# A nanobody at the surface of a protein tyrosine/serine phosphatase

Our target was a protein tyrosine/serine phosphatase from Alphaproteobacteria, possibly one domain of a larger protein.

Target sequence: MQKTSPTFTGYLRRAARVAAVLVGGFAATAGGFYAHMVWTTNLHPVIEGQVYRSSQPSAATIAQFQKQYGIKTIINLRGDNSGHHWYDNEVAEAKQLDINHIDFRMSSARELTQEQAEQLVAIMRDAPKPILIHCQAGSDRTGLASALYLAAIAKVDEATAEHQMSIVYGHISLSFLRAYAMDRTFEKLEPWLRLSAS

Starting nanobody: QVQLQESGGGLVQAGGSLRLSCAASGTTYSIKAMGWYRQAPGKERELVAGIYNDGRTNYADSVKGRFTISRDNAKNTVYLQMNSLKPEDTAVYYCAVKVRLSRNVEVYEHYWGQGTQVTVSS

Backbone model:
């Protein structure tokens, strides 16, 4: 009579416990990272004193950023959203603080055309600094805009500029995700970025 | 450079009317939207009324039925007809325009007037 191996059953239970710990640890880390992003408005310098990036700020947060960083221009990558409280409040606060406000509509699920990218770069180049670039989460669209600033304007190498589209800011570079359109956009624009660097 | 010229403010008794106007010049491309914000002493700036280039309008709840916004696209001018004025309408009124910055790309910038005082006495 062959006993069922206690080692095999014990191995399966240990494997299940290890998997549960790994899943639980991942969930706790991801939850903590997300909470930190929300608490900080996902604010990061792209270039200290010149370009900052964030998730969508409240009016109070805009005032805080203006006081701390001297923001002179806001580039809203969610575009015109007149009639929504967040947008109307953002526009009103920008006026209150004498901050230039620019709407540039992007979708995290669609690639920018070269014409759209050229226009965005021109706007960022000419806008009074410091600028604040934001979308909703501050990860995908904001990441692409920040990468374009670094590559096309600040002349940072493309690989370094692409880090603006990374997990550090909440962007996940997996090709089956819709936000990978941001990564594809940067890749498609590399020839243009190299010519602009000339 | 975009320039806004505001007119039409002043002092009026409660129940009276005023008509504000704001003419925009120096635009390269079309003006997407024009409107009015106001700020009373000690209060935050608020949207009063806006009008888009397609004629669509929006109003703050506090002014619906009393204020009417219109625009003359040929003159790039927006008007705010303010009827049945109340002391609560006392504020500085700011013209605001949303100007297109590109022919083919959806991008806009906001510009503001200097402000016009409206005072409604009891």
């Amino acid at each position: 009579m062959q006993k069922t191996s206690p080692t095999f059953t014990g191995y399966l239970r240990r494997a299940a416990r290890v998997a549960a710990v790994l899943v639980g640890g991942f969930a706790a880390t991801a939850g903590g990272f997300y909470a930190h992003m929300v608490w900080t408005t996902n604010l990061h310098p792209v270039i200290e004193g010149q370009v900052y990036r964030s998730s969508q700020p409240s009016a109070a947060t805009i005032a805080q950023f203006q006081k701390q960083y001297g923001i002179k221009t806001i580039i809203n990558l969610r575009g015109d959203n007149s009639g929504h409280h967040w947008y109307d409040n953002e526009v009103a606060e920008a006026k209150q603080l004498d901050i230039n406000h620019i709407d540039f509509r992007m979708s995290s699920a669609r690639e920018l055309t070269q014409e759209q990218a050229e226009q965005l770069v021109a706007i960022m180049r000419d806008a009074p600094k410091p600028i604040l670039i934001h979308c909703q989460a501050g990860s995908d669209r904001t990441g692409l805009a920040s990468a374009l600033y670094l590559a096309a304007i600040a002349k940072v190498d493309e690989a370094t500029a692409e880090h603006q589209m990374s997990i550090v800011y909440g962007h996940i570079s997996l090709s089956f995700l819709r936000a990978y359109a941001m990564d594809r956009t940067f890749e498609k624009l590399e020839p243009w970025l190299r010519l602009s660097a000339s | 450079q975009v320039q806004l010229q505001e007119s039409g403010g002043g002092l009026v008794q409660a129940g009276g009317s005023l008509r504000l106007s704001c003419a925009a010049s120096g635009t390269t491309y079309s003006i997407k939207a024009m409107g009015w914000y106001r700020q009373a002493p000690g209060k935050e700036r608020e949207l009063v009324a806006g009008i888009y280039n397609d004629g669509r309008t929006n109003y703050a709840d506090s002014v619906k039925g009393r204020f009417t916004i219109s625009r003359d696209n040929a003159k790039n001018t927006v008007y705010l007809q303010m009827n049945s004025l109340k002391p609560e309408d006392t504020a500085v009124y700011y013209c605001a325009v949303k100007v297109r910055l590109s022919r083919n790309v959806e991008v806009y910038e906001h510009y503001w007037g200097q402000g016009t005082q409206v005072t409604v006495s009891s």

The site centred on a target strand running from His101 to Phe104, followed by Arg105. On one side lay a helix carrying Glu115, Gln116 and Gln119. On the other lay the Asp80–Gly83 loop and a helix extending from Tyr87 to Gln96. The nanobody's CDR3 paired with the strand through its backbone, while CDR2 reached the loop and framework residues met the Tyr87 helix.

Every binding verdict here came from assessing the interface of a predicted structure, so structures and outcomes alike were computed, not measured. Each round made swaps in the best design so far, which I'll call the template, and was compared with it. Nanobody numbering is sequential, without an antibody scheme.

## CDR3 and its surroundings

We began in CDR3 with V105Y/V107I, which was predicted to stabilize the complex and became the template. Val105 of the binder had rested against the target's Phe104, Glu115, Gln116 and Gln119. Tyrosine gave up Phe104 but kept the helix contacts, adding hydrogen bonds to Thr113 and Glu115. Binder Ile107 stayed on target Phe104 and exchanged Ile123 for Gln119. The larger side chains plausibly filled this region better, although the binder's Ser102 and Asn104 lost their helix contacts.

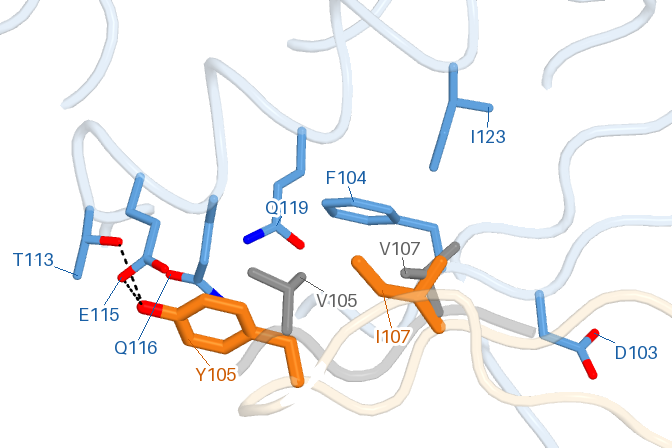
V105Y/V107I beside target Phe104, Thr113, Glu115, Gln116 and Gln119, with old side chains in gray, new ones in orange and target residues in blue. Each close-up shows one of several predicted models, with close polar atoms joined by dashes; the text counts only contacts that most of the models share.

Round two paired CDR2 and CDR3 swaps, Y52R/L101V, and was computed to be strongly unfavorable. The binder's Tyr52 had only grazed target Ser82, and its Leu101 had only grazed target Ile102 and Ile123. Yet the variant could not be placed reliably on the target, a result those faint contacts did not explain. The template stayed.

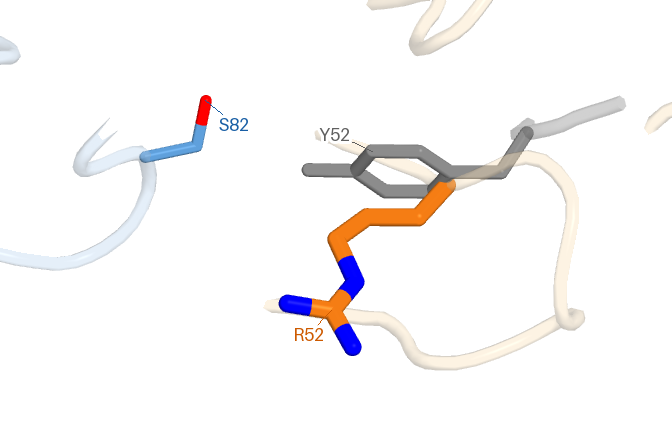
Y52R near target Ser82.

Next came I107E/H110V, both in CDR3. This pair was predicted to destabilize the complex severely and was dropped. Binder Ile107 had leaned on target Phe104 and Gln119, while binder His110 had hydrogen-bonded to target Tyr87 and His101 and touched Val91. No trustworthy arrangement emerged afterwards. A carboxylate against a phenyl ring seemed a likely liability, but the two swaps could not be separated.

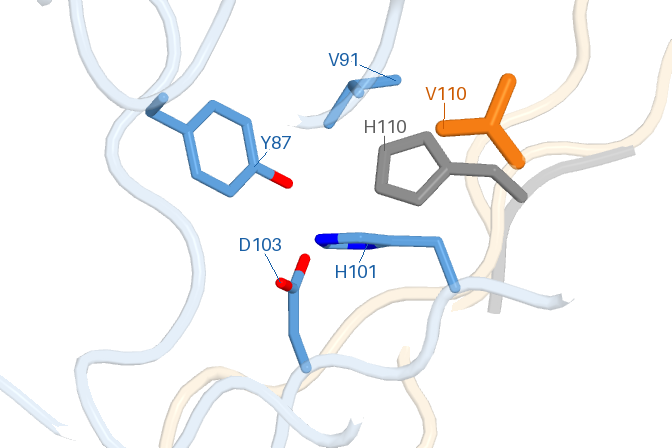
H110V laid onto the earlier design's pose, with target Tyr87, Val91, His101 and Asp103.

For Y105F/I107Q, the computed outcome was also highly unfavorable, and the template stood. Phenylalanine removed the hydroxyl from a residue that had hydrogen-bonded to target Thr113 and Glutamate 115, and glutamine put a polar amide where isoleucine had met target Phe104. With no dependable model to inspect, I could only infer that the hydrophobic contact might have been missed.

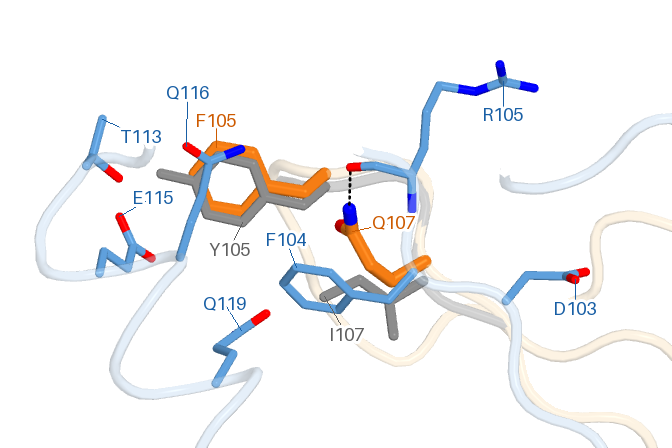
Y105F/I107Q among target Phe104, Thr113, Glu115, Gln116 and Gln119.

Round five, K32Y/H110T in CDR1 and CDR3, was computed to be favorable and gave us a new template. Binder residue 32 merely brushed target Asp80, before and after. Thr110 shed the histidine's side-chain contacts but kept the backbone hydrogen bond to target His101, and binder Lys98 now settled against target Tyr87. Perhaps the smaller threonine made room, while its branched shape suited strand pairing.

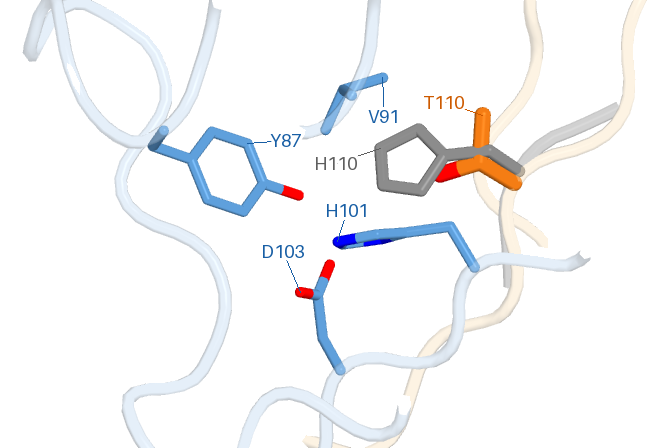
H110T with target Tyr87, Val91, His101 and Asp103.

Y32M/I107L followed and was predicted to destabilize the complex greatly, so neither swap was kept. Binder Tyr32 had scarcely reached target Asp80, whereas Ile107 had lain on target Phe104 and Gln119. The variant found no convincing position. Leucine is hydrophobic too, but it branches farther from the backbone, so shape may have mattered if that swap was responsible.

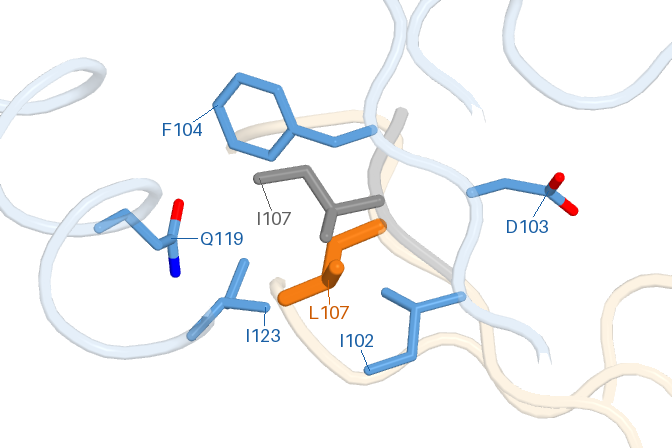
I107L beside target Phe104, Gln119 and Ile123.

The prediction for L101Y/Y105S, both in CDR3, was strongly unfavorable, leaving the template in place and the binding geometry uncertain. Binder Leu101 had made only glancing contact with target Ile123, while Tyr105 had spread across the Glu115 helix. Serine offered a hydroxyl without the ring's reach or surface, a plausible cost, although added bulk at 101 could also have interfered.

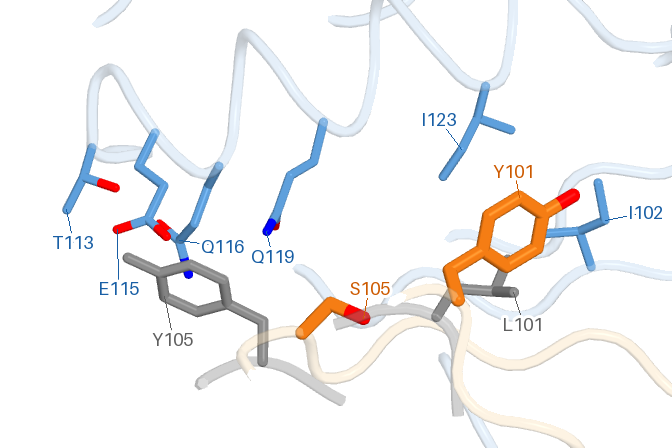
L101Y/Y105S with target Thr113, Glu115, Gln116, Gln119 and Ile123.

## The Asp80 loop and the Glu115 helix

In round eight, the CDR3 pair K98H/Y105Q was predicted to destabilize the complex sharply and was set aside. Binder Lys98 had formed a salt bridge with target Asp80 and hydrogen bonds to Ser82 and Tyr87. Histidine is shorter and mostly neutral, so it probably could not do that job. Glutamine also removed the ring facing the Glu115 helix, and no credible complex was modelled.

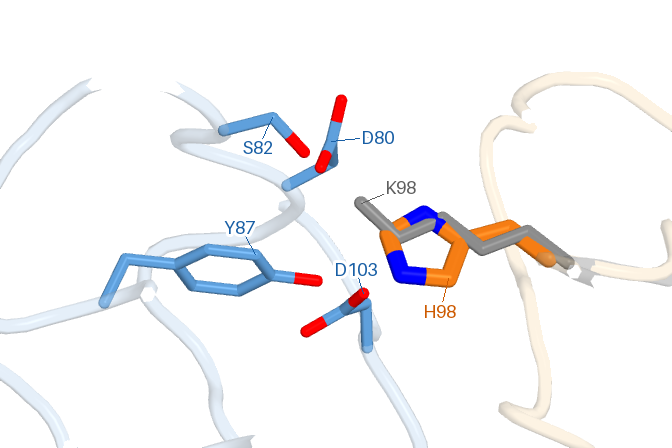
K98H with target Asp80, Ser82, Tyr87 and Asp103.

Then came A33T/N58Y, in CDR1 and CDR2, which was predicted to stabilize the complex and became the template. Neither original residue had held a steady contact, and Thr33 made none either. Binder Tyr58, however, lay against target Ser82 and Gly83 and hydrogen-bonded to Ser82. Glycine leaves backbone exposed, which a flat ring can cover. Elsewhere, binder Tyr32 and Leu47 gained contact with target Asp80 and Asp88 respectively, while binder Tyr94 left target Lys95. The new ring was the likelier contributor, though it was not tested alone.

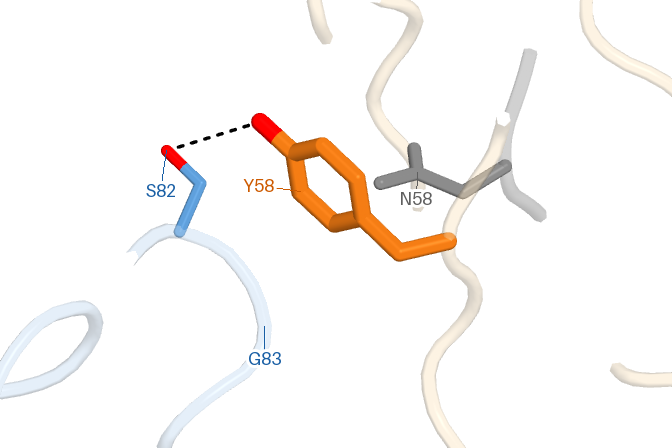
N58Y beside target Ser82 and Gly83.

With Y52H/Y105F, predicted stability was essentially unchanged, and we kept the existing template. Binder Tyr52 had by now been hydrogen-bonding to target Asp80, whereas histidine only skimmed Asp80 and Ser82. Binder Phe105 lost the hydrogen bonds to target Thr113 and Glu115 but still covered Glu115, Gln116 and Gln119. That suggested the ring mattered more than its hydroxyl, and it pointed toward I107Q as the problem in round four.

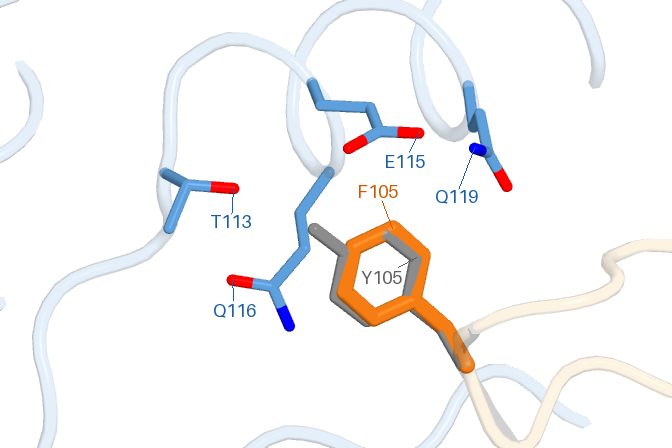
Y105F against target Thr113, Glu115, Gln116 and Gln119.

Round eleven tried K98Y/Y105H. It was computed to be very unfavorable and went no further. Tyrosine removed the binder's positive charge beside target Asp80, and histidine offered the Glu115 helix a smaller, more polar ring. Either change might have unsettled the interface, whose arrangement could no longer be predicted with confidence.

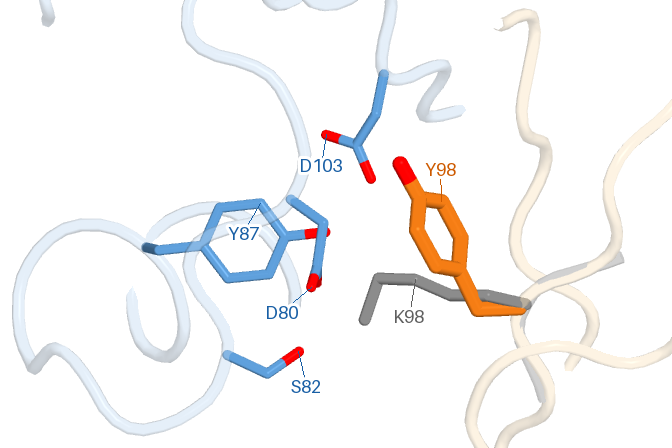
K98Y superposed on the earlier design's pose, near target Asp80, Ser82, Tyr87 and Asp103.

## The strand edge and the neighbouring loop

K98N/Y108W, both in CDR3, was predicted to destabilize the complex heavily, so the template remained. Binder Tyr108 had touched target Asp80 and Asp103 and paired with the Asp103 backbone. Tryptophan may have crowded that space, while asparagine lacked the lysine's length and charge. No reliable model resulted, as with the earlier pairs that replaced Lys98.

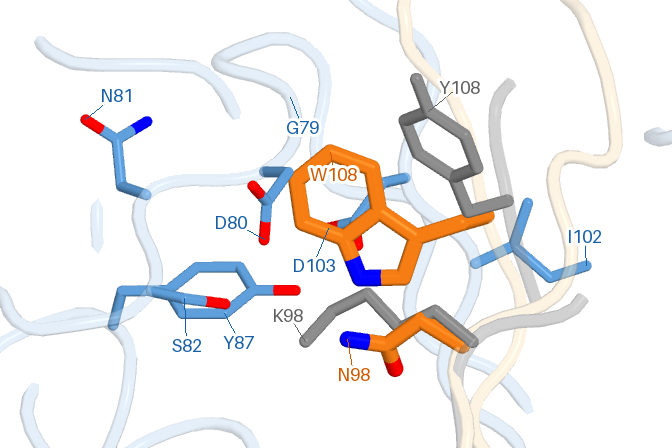
K98N/Y108W placed on the earlier design's pose, with target Asp80, Ser82, Tyr87 and Asp103.

A strongly unfavorable prediction followed Y58R/Y108P, and both swaps were discarded. Arginine replaced the binder's ring over target Ser82 and Gly83. Proline has no backbone amide hydrogen and restricts the chain's shape, so it probably disrupted pairing with target Asp103. That remained an inference, because the variant had no well-defined placement.

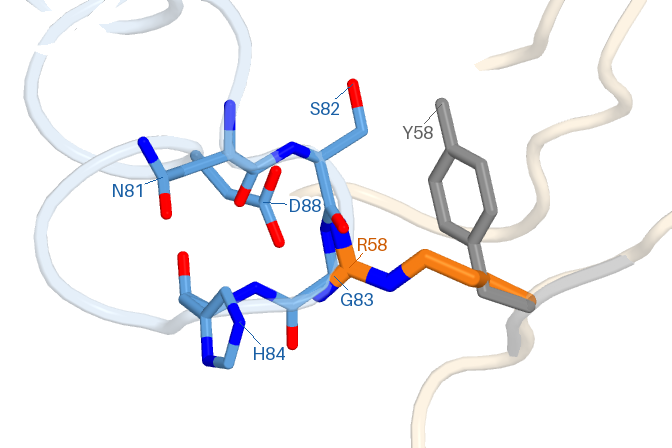
Y58R overlaid on the earlier design's pose, near target Ser82, Gly83 and Asp88.

Round fourteen, Y58L/S102H in CDR2 and CDR3, was computed to be unfavorable and was not adopted. Binder Leu58 still touched target Ser82 but lost the hydrogen bond and the Gly83 contact. Binder Ser102 had hydrogen-bonded to target Gln119, while histidine rested on that residue and bonded to Glu115 instead. Binder Tyr105 also lost its Gln119 contact, so poorer coverage at either end could have contributed.

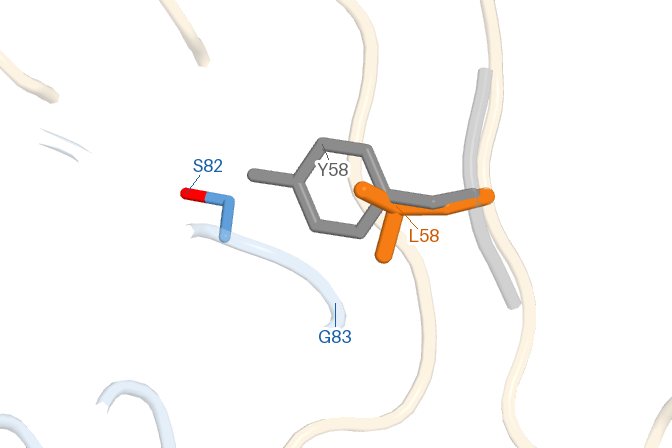
Y58L beside target Ser82 and Gly83.

We then came to K98H/E106W in CDR3, predicted to destabilize the complex drastically and likewise left behind. Binder Glu106 had met target Arg105 through both backbone pairing and a salt bridge. Together, the swaps removed the charges facing target Asp80 and Arg105, which may explain why no clear binding mode was found.

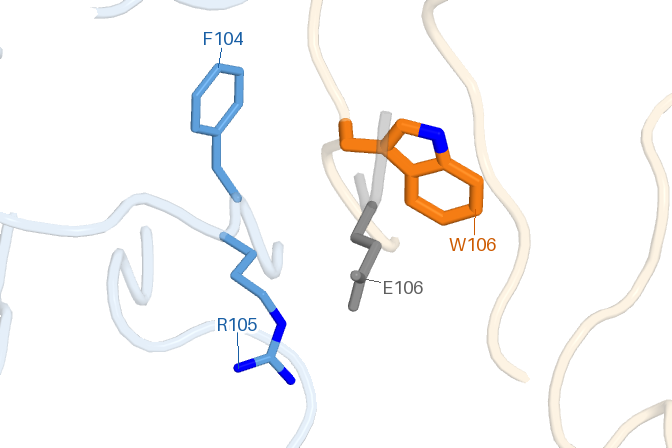
E106W laid onto the earlier design's pose, with target Phe104 and Arg105.

Y58N/T110E was computed to be highly unfavorable, and the template held. Restoring asparagine at binder position 58 left just a faint touch on target Gly83. Binder Glu110 kept the backbone bond to target His101 and added contact with Val91, but the binder's Tyr32, Tyr37 and Gln39 lost their contacts with target Asp80, Ala92 and Gln96. Losing the ring and placing a charge beside a hydrophobic residue may both have loosened this flank.

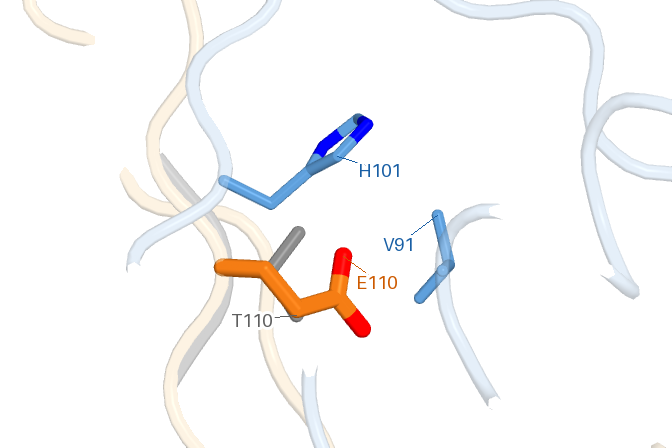
T110E with target Val91 and His101.

Round seventeen made Y52F/R100S, in CDR2 and CDR3. The pair was predicted to stabilize the complex and was carried forward. Binder Phe52 gave up tyrosine's hydrogen bond to target Asp80 and lay against Ser82 instead. Position 100 had no lasting target contact as either arginine or serine. Closer ring packing was one possible explanation, and an indirect effect on CDR3 was another.

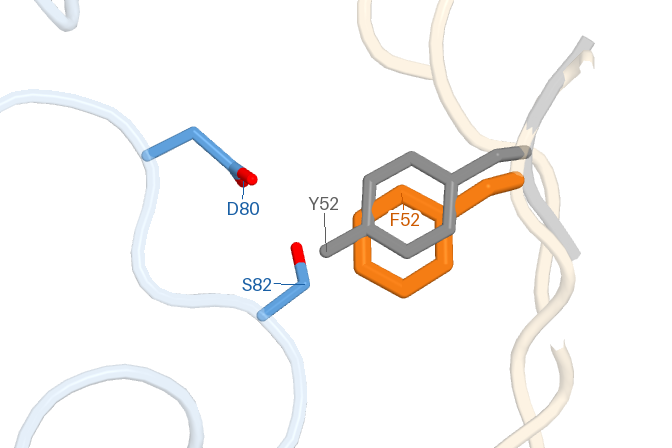
Y52F near target Asp80 and Ser82.

## What this surface asks of a binder

That last variant was the best overall, carrying K32Y/A33T/Y52F/N58Y/R100S/V105Y/V107I/H110T. Its interface was modelled with confidence and computed to be far more favorable than the starting one.

Final nanobody: QVQLQESGGGLVQAGGSLRLSCAASGTTYSIYTMGWYRQAPGKERELVAGIFNDGRTYYADSVKGRFTISRDNAKNTVYLQMNSLKPEDTAVYYCAVKVSLSRNYEIYETYWGQGTQVTVSS

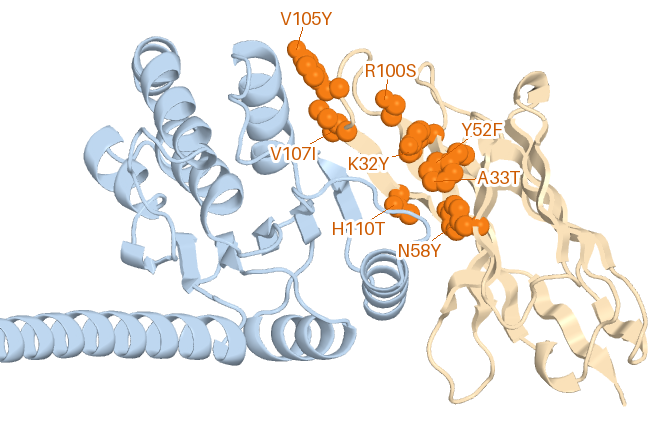
The final complex, with the target in pale blue, the binder in pale orange and side chains that differ from the start as orange spheres.

The predictions favored a CDR3 that paired with the target strand, using the backbones of binder residues 106, 108 and 110 against target Arg105, Asp103 and His101. Along that stretch, they favored an aromatic ring at 105 over the Glu115 helix, glutamate at 106 for target Arg105, a branched hydrophobe such as isoleucine at 107 on target Phe104, tyrosine at 108 and a compact threonine at 110.

Around the target's Asp80 loop, they favored aromatic binder residues at 32, 52 and 58, together with Lys98. That lysine still touched target Asp80 and hydrogen-bonded to Tyr87 in the final model, although its salt bridge was no longer seen. The framework's Tyr37, Arg45, Leu47 and Trp112 covered the Tyr87 helix, with Arg45 close to the like charge of target Lys95.

Because swaps always came in pairs, the warnings were provisional. The predictions argued against replacing binder Lys98, putting polar residues or leucine at 107, placing proline in the paired strand, and giving up the tyrosine at 58 or the six-membered ring at 105.